# Shaping a Helical Minibinder for a Bacterial Hydrogenase

The target is a bacterial hydrogenase.

Target sequence: MPGDRPATPPARILVAGIGNVFLADDGFGCEVAQALGRRPLPEGVRVADFGIRGMDLAYRMLEGWDTVVFVDAAPRGAAPGTLFVIEPDLREIADAAPETHAMDPVRVLALARHLSEGPLPRVLVVGCEPEVRMTGEEPDVQVGLSEPVRRAVDEAVPLVEKLLADLLDRTGEEVRSQ

Starting binder: DDELEKLKKEARKLLKEQVELEKEMAKVFEDIGFKNLSPEERKEAYRRYDELQDRYWATREKLKEFLEEIKREAQ

Predicted structure:
């Protein structure tokens, strides 16, 4: 938000929830994005639930963001509900396995890289180890998140808020130092 | 109960459709992102993606209704 003559524009951060809310724990990212969207957000921050709209997200990444934070459920061999924060290496996209997820951060990054002739924003992933992912082949129906992943949503909200504050503080420190 | 099982059967059909639509959309997404498409092929890929996305949203609304009812019947 500019008031008087600002020396540096505020950082622009997009938080993007990814996944399918109807496939049990695959809805983790969407649930976190929705929870954040009901809260006050710092200036320069936008939160959106993209679901499985990977094409829209790839184009949205090209709109001049400084950082994009994906929120996604991804199996990594940890206990269900385990949260992690990683910064993927964009230079290693070429050897990505295409069958990990239908719409995962790697595929979205690859498309954004293809569409852009310039640099991509900084990318962070806030991930959660799932317990249950529905395929429709199961004899029963899991409605909503498993218990450990449901608890992880509650933990992920303040984790993302702290991450955003840290990212914005670095921009504020740069302005003050000048 | 017979009503709950009928709801679950319908929900499973829609869940399979959701998964299949996601697979089809991922294939189109991969073509756009990783293949060297001609302008005509690219235009067709975007059209196909839009079509799949429309089907996804229509199926999603039906599935939401069944899942909400399953949740109520299981209470």
């Amino acid at each position: 938000m500019p008031g008087d003559r600002p020396a540096t524009p505020p950082a622009r951060i997009l938080v993007a929830g990814i996944g399918n809310v109807f496939l049990a724990d695959d809805g983790f990212g969407c649930e976190v994005a929705q929870a954040l969207g009901r809260r006050p957000l710092p200036e320069g921050v936008r939160v959106a639930d993209f679901g499985i709209r990977g094409m829209d997200l790839a184009y949205r990444m090209l709109e001049g963001w400084d950082t994009v934070v994906f929120v996604d459920a991804a199996p990594r061999g940890a206990a269900p509900g385990t949260l992690f924060v990683i910064e993927p290496d964009l230079r290693e996209i070429a050897d990505a396995a295409p069958e990990t997820h239908a719409m995962d951060p790697v595929r979205v990054l690859a498309l954004a890289r293809h569409l852009s002739e310039g640099p991509l924003p900084r990318v962070l992933v806030v991930g959660c180890e799932p317990e249950v992912r529905m395929t429709g082949e199961e004899p029963d129906v899991q409605v909503g998140l498993s218990e450990p992943v449901r608890r992880a949503v509650d933990e992920a909200v303040p984790l993302v808020e702290k991450l955003l504050a840290d990212l914005l503080d670095r921009t504020g420190e740069e302005v003050r130092s000048q | 109960d017979d009503e709950l099982e009928k709801l679950k059967k319908e929900a499973r059909k829609l869940l399979k459709e959701q998964v299949e639509l996601e697979k089809e959309m991922a294939k189109v997404f991969e073509d756009i992102g990783f293949k060297n498409l001609s302008p005509e092929e690219r235009k067709e890929a975007y059209r196909r993606y839009d079509e799949l996305q429309d089907r996804y949203w229509a199926t999603r609304e039906k599935l939401k209704e069944f899942l909400e009812e399953i949740k109520r019947e299981a209470q």

Every structure and binding effect described here is computed, not measured.

## The middle of the interface

The first variant has serine in place of Val19, a residue on the binder's first helix that packs against the target's Leu23 and Thr135. The interface is predicted to bind far worse. No reliable pose emerges, possibly because a small polar group is a poor substitute for valine's hydrophobic packing.

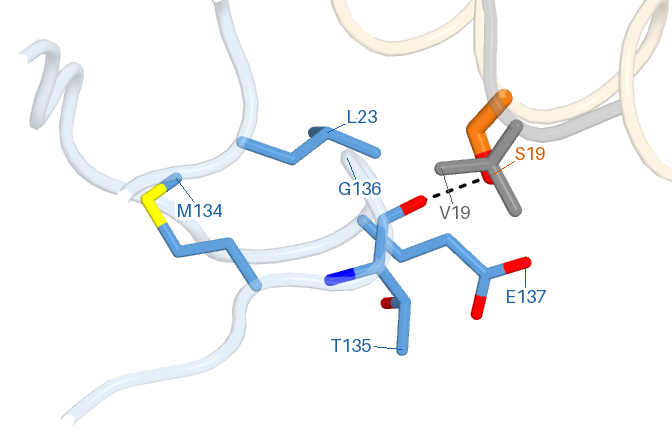
Serine in place of Val19 near target Leu23 and Thr135, with the old side chain gray, the new one orange and target residues blue. Each close-up shows one of several predicted models, with close polar atoms joined by dashes; a bond that most other predictions lack is treated as absent in the text.

The next variant combines glutamine in place of Lys16, tyrosine in place of Gly33 and valine in place of Arg60. On the target, Lys16 touches Gly136 and forms a salt bridge with Glu137, Gly33 grazes Leu111 and His114, and Arg60 packs against Phe22. Binding is expected to fall sharply relative to the working design, still the starting sequence. The pose is too uncertain to interpret, although lost charge pairing or added bulk could contribute.

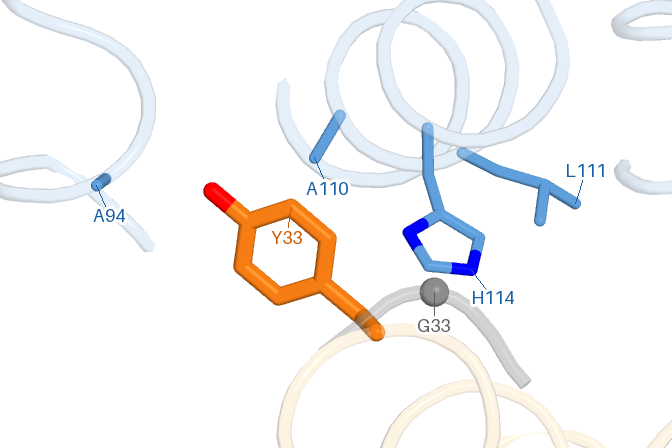
Tyrosine in place of Gly33, with target Ala110, Leu111 and His114.

Now take methionine in place of Gln53, which lies on the second helix against the target's Arg53. The binder is predicted to bind much more strongly, and this becomes the working design. Methionine keeps that contact and adds the target's Ile52, while the binder's Tyr56 reaches target Phe22. A flexible nonpolar chain probably suits the isoleucine and the arginine's hydrocarbon stem better than an amide does.

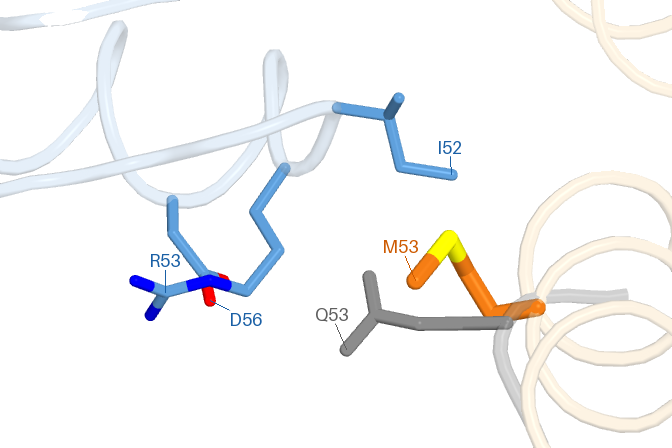
Methionine in place of Gln53, with target Ile52 and Arg53.

Consider glutamine in place of Phe29, whose ring rests on the target's Gly54, Met55, Met103 and Leu111. The modelled association seems to hold, and the working design stays. Glutamine loses target Met103 but keeps the others and hydrogen bonds to the backbone of target Ala102, which may compensate for the ring.

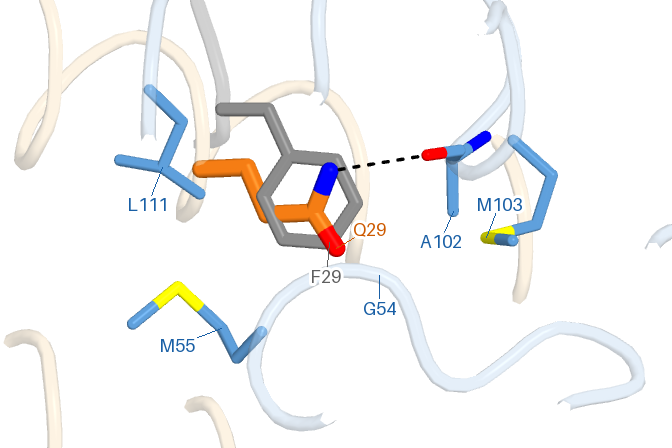
Glutamine in place of Phe29, with target Gly54, Met55, Ala102, Met103 and Leu111.

## Around the target's Phe22 and acidic loop

With glutamate in place of Gln18, the mutation falls on a hydrogen bond to the target's Asn20. The interface is predicted to bind worse. That bond survives, but the binder's Lys8 loses its salt bridge to target Asp140. Extra negative charge may be unwelcome near this acidic surface.

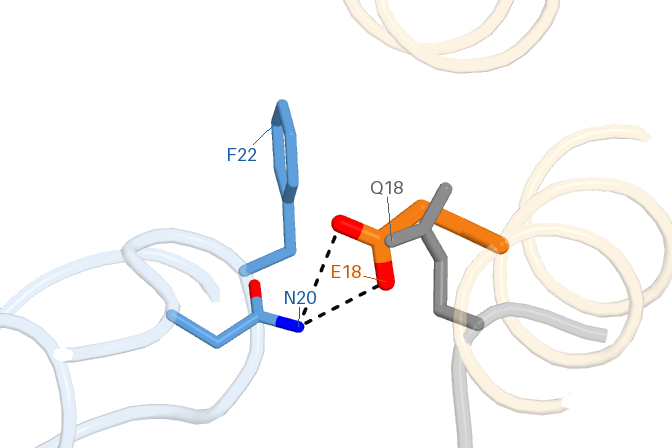
Glutamate in place of Gln18, with target Asn20 and Phe22.

Next comes phenylalanine in place of Leu15, which packs against the target's Phe22. Binding is expected to drop far below that of the working design. The ring additionally reaches target Leu23, Asp140 and Val141, but the binder's Lys8 loses its hold on the latter two, and its Arg12 loses a hydrogen bond to the backbone of target Pro139. The extra bulk appears to displace the binder: more contacts need not mean a better fit.

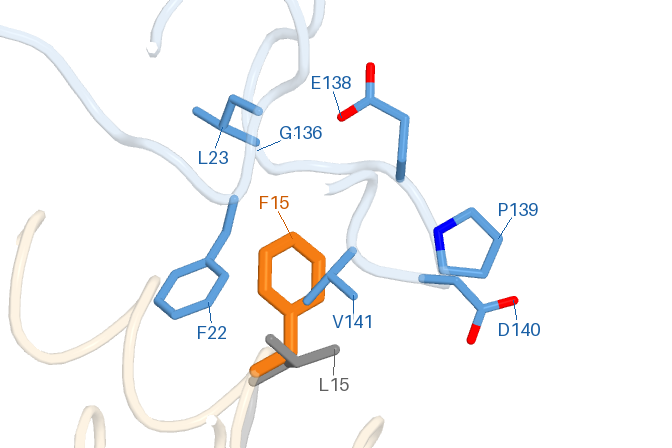
Phenylalanine in place of Leu15 near target Phe22, Leu23, Asp140 and Val141, with the old binder overlaid on the new pose.

Another variant carries leucine in place of Val19, isoleucine in place of Tyr46 and asparagine in place of Lys71. The original residues touch the target at Leu23 and Thr135, at Met55, and at Val143, respectively. The binder is predicted to bind much more weakly. Leucine retains only target Leu23, and the other two make no lasting contact. Lost packing is a plausible cause, but no single mutation can be blamed.

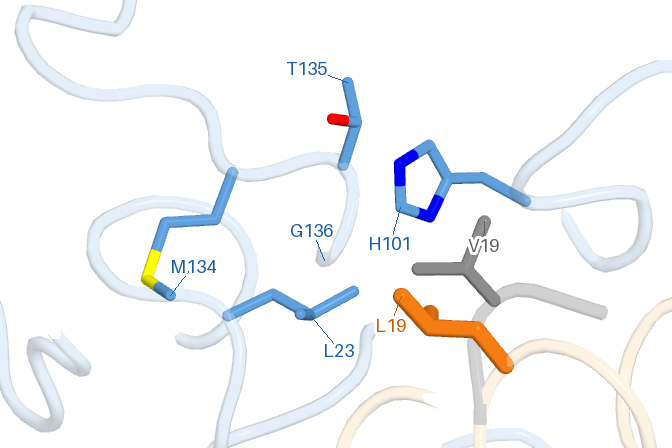
Leucine in place of Val19, with target Leu23 and Thr135.

Now combine lysine in place of Glu30, lysine in place of Arg60 and tyrosine in place of Leu63. Glu30 forms a salt bridge with the target's Arg107, and the other two pack against its Phe22. The modelled association seems to deteriorate greatly. Tyr63 keeps its contact, Lys60 only brushes the ring, and Lys30 has no steady partner. Reversing the charge opposite an arginine is suspect, though untested alone.

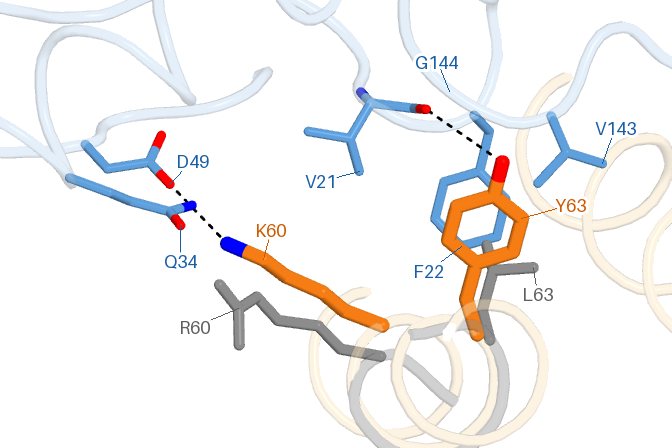
Tyrosine in place of Leu63 and lysine in place of Arg60 near target Phe22 and Val143, with the old binder overlaid on the new pose.

## Along the first helix

The next variant has histidine in place of Lys8, arginine in place of Lys16 and threonine in place of Ala26. The lysines pair with the target's Asp140 and Glu137, respectively, and the alanine touches its His101. The interface is predicted to bind far worse. Both salt bridges disappear, and threonine makes only glancing contacts. Those lost pairings may explain the decline, but the three effects cannot be separated.

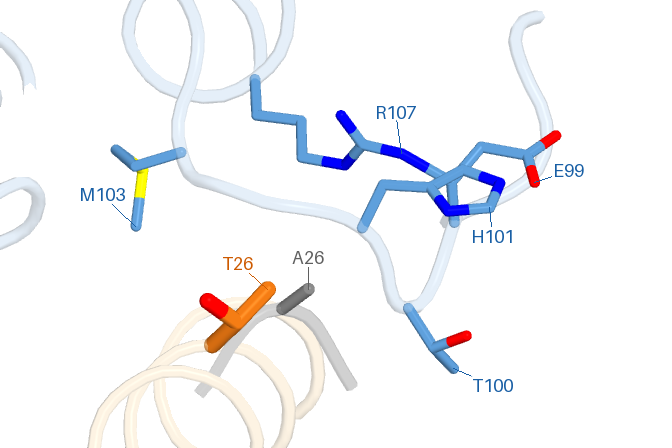
Threonine in place of Ala26, with target His101, Met103 and Arg107.

Take aspartate in place of Glu30, the partner of the target's Arg107. Binding is expected to increase, making this the working design. Aspartate preserves the salt bridge and packs against target Ala97, while the binder's Phe34 gains target Ala96. The shorter acid may let these surfaces settle closer together.

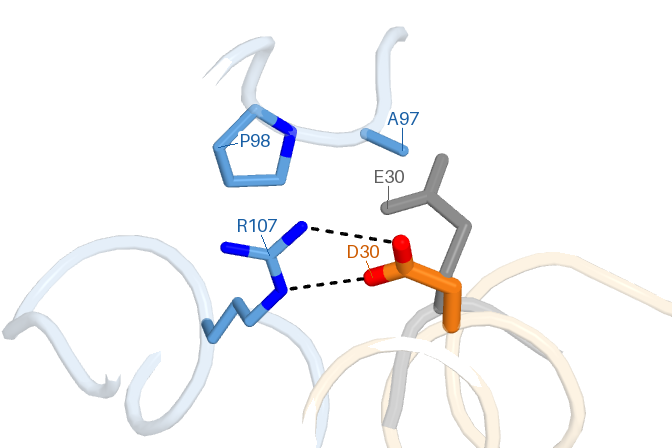
Aspartate in place of Glu30, with target Ala97, Pro98 and Arg107.

Now put arginine in place of Leu15, which here touches the target's Phe22 and Met134. The binder is predicted to bind much more weakly. Arginine leaves both for the target's Val141 and a hydrogen bond to the Gly136 backbone, and the binder's Lys8 again loses target Asp140. As with phenylalanine, a larger side chain seems to disturb a site that fits leucine.

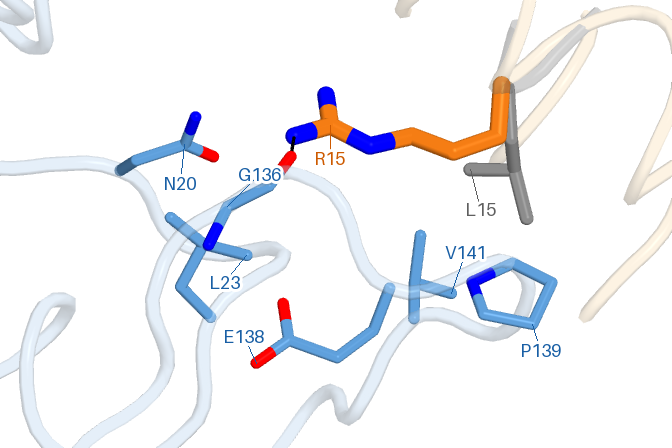
Arginine in place of Leu15 near target Leu23, Gly136 and Val141, with the old binder overlaid on the new pose.

Another variant has proline in place of Asp30, which contacts the target's Ala97 and Arg107. The modelled association seems to deteriorate sharply. Proline holds neither partner, and the binder's Phe34 loses target Ala96 and Ala97. Besides removing the charge, proline lacks a backbone amide hydrogen and may distort the helix.

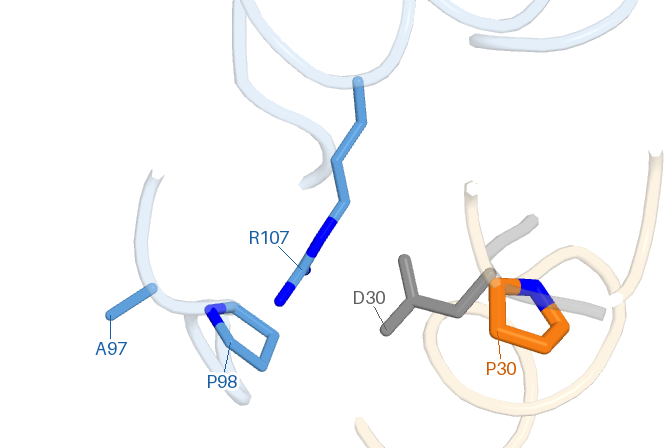
Proline in place of Asp30, with target Ala97, Pro98 and Arg107.

Consider isoleucine in place of Phe29, now resting on the target's Gly54, Met55, Met103, Arg107 and Leu111. The interface is predicted to bind about the same, so Phe29 stays. Isoleucine loses both methionines, but the binder's Ile32 picks up target Met55. Together with the glutamine result, this suggests that an aromatic ring is optional here.

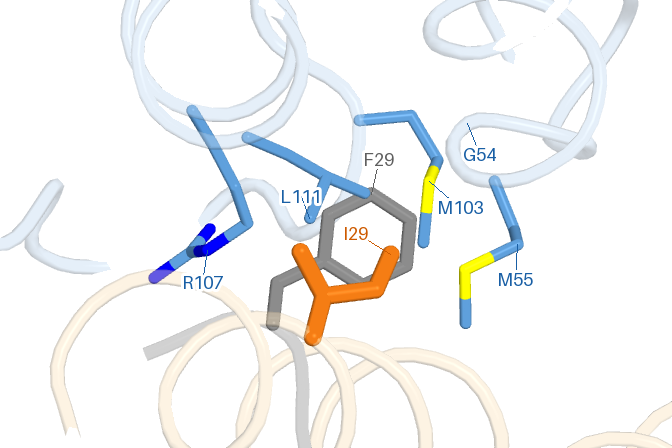
Isoleucine in place of Phe29, with target Gly54, Met55, Met103, Arg107 and Leu111.

## The second helix and the interface rim

Next is methionine in place of Lys71, which lies against the target's Val143. Binding is expected to stay level, and the working design is unchanged. Methionine makes the same contact, suggesting that the nonpolar stem matters more here than the charge.

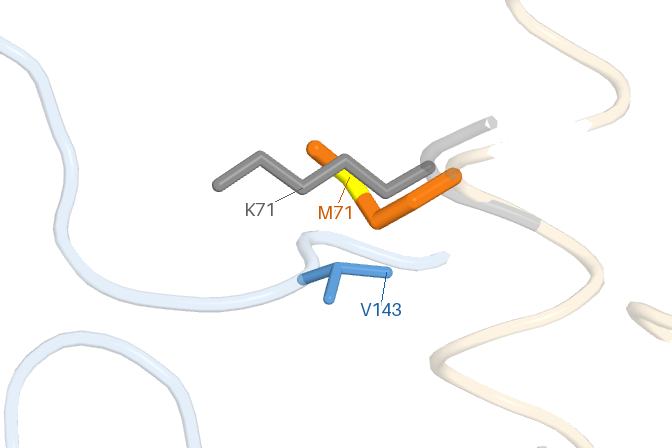
Methionine in place of Lys71, with target Val143.

Now combine threonine in place of Gly33, phenylalanine in place of Tyr56 and serine in place of Arg60. On the target, Gly33 grazes His114, Tyr56 packs against Phe22 and Ile52, and Arg60 touches Phe22. The binder is predicted to bind more strongly, and all three mutations are kept. Thr33 packs against target Ala110 and Leu111, and its backbone hydrogen bonds to target His114. Phe56 touches target Asn20 and Ile52, while Ser60 retains target Phe22. Threonine may fill space that glycine leaves empty, but the gain belongs to the set.

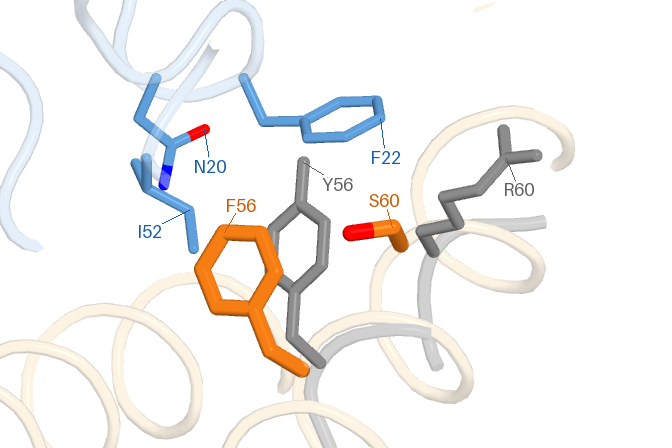
Phenylalanine in place of Tyr56 and serine in place of Arg60, with target Asn20, Phe22 and Ile52.

## The interface as a whole

This working design is the best overall. It carries Asp30, Thr33, Met53, Phe56 and Ser60, has a confidently modelled interface, and is predicted to bind far better than the starting binder.

Final binder: DDELEKLKKEARKLLKEQVELEKEMAKVFDDITFKNLSPEERKEAYRRYDELMDRFWATSEKLKEFLEEIKREAQ

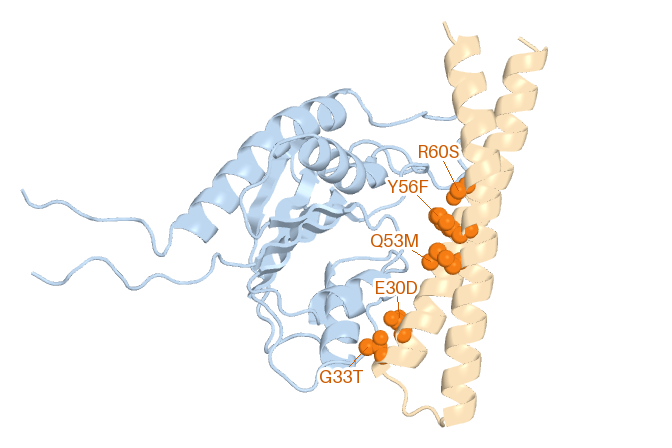
The final complex, with the target pale blue, the binder pale orange and side chains that differ from the start as orange spheres.

The predictions favor closely fitted hydrophobic side chains on the binder: Leu15 against target Phe22, Val19 against target Leu23 and Thr135, and Met53 against target Ile52. They also favor an acid at binder position 30, preferably aspartate, facing target Arg107. The binder's Lys8 and Lys16 pair with target Asp140 and Glu137 and appear worth keeping, although neither is tested alone. Its Thr33, Phe56 and Ser60 are supported as a group, while positions 29 and 71 tolerate some change.

On the binder, the predictions argue against large side chains at position 15, glutamate at 18, serine at 19 and proline at 30.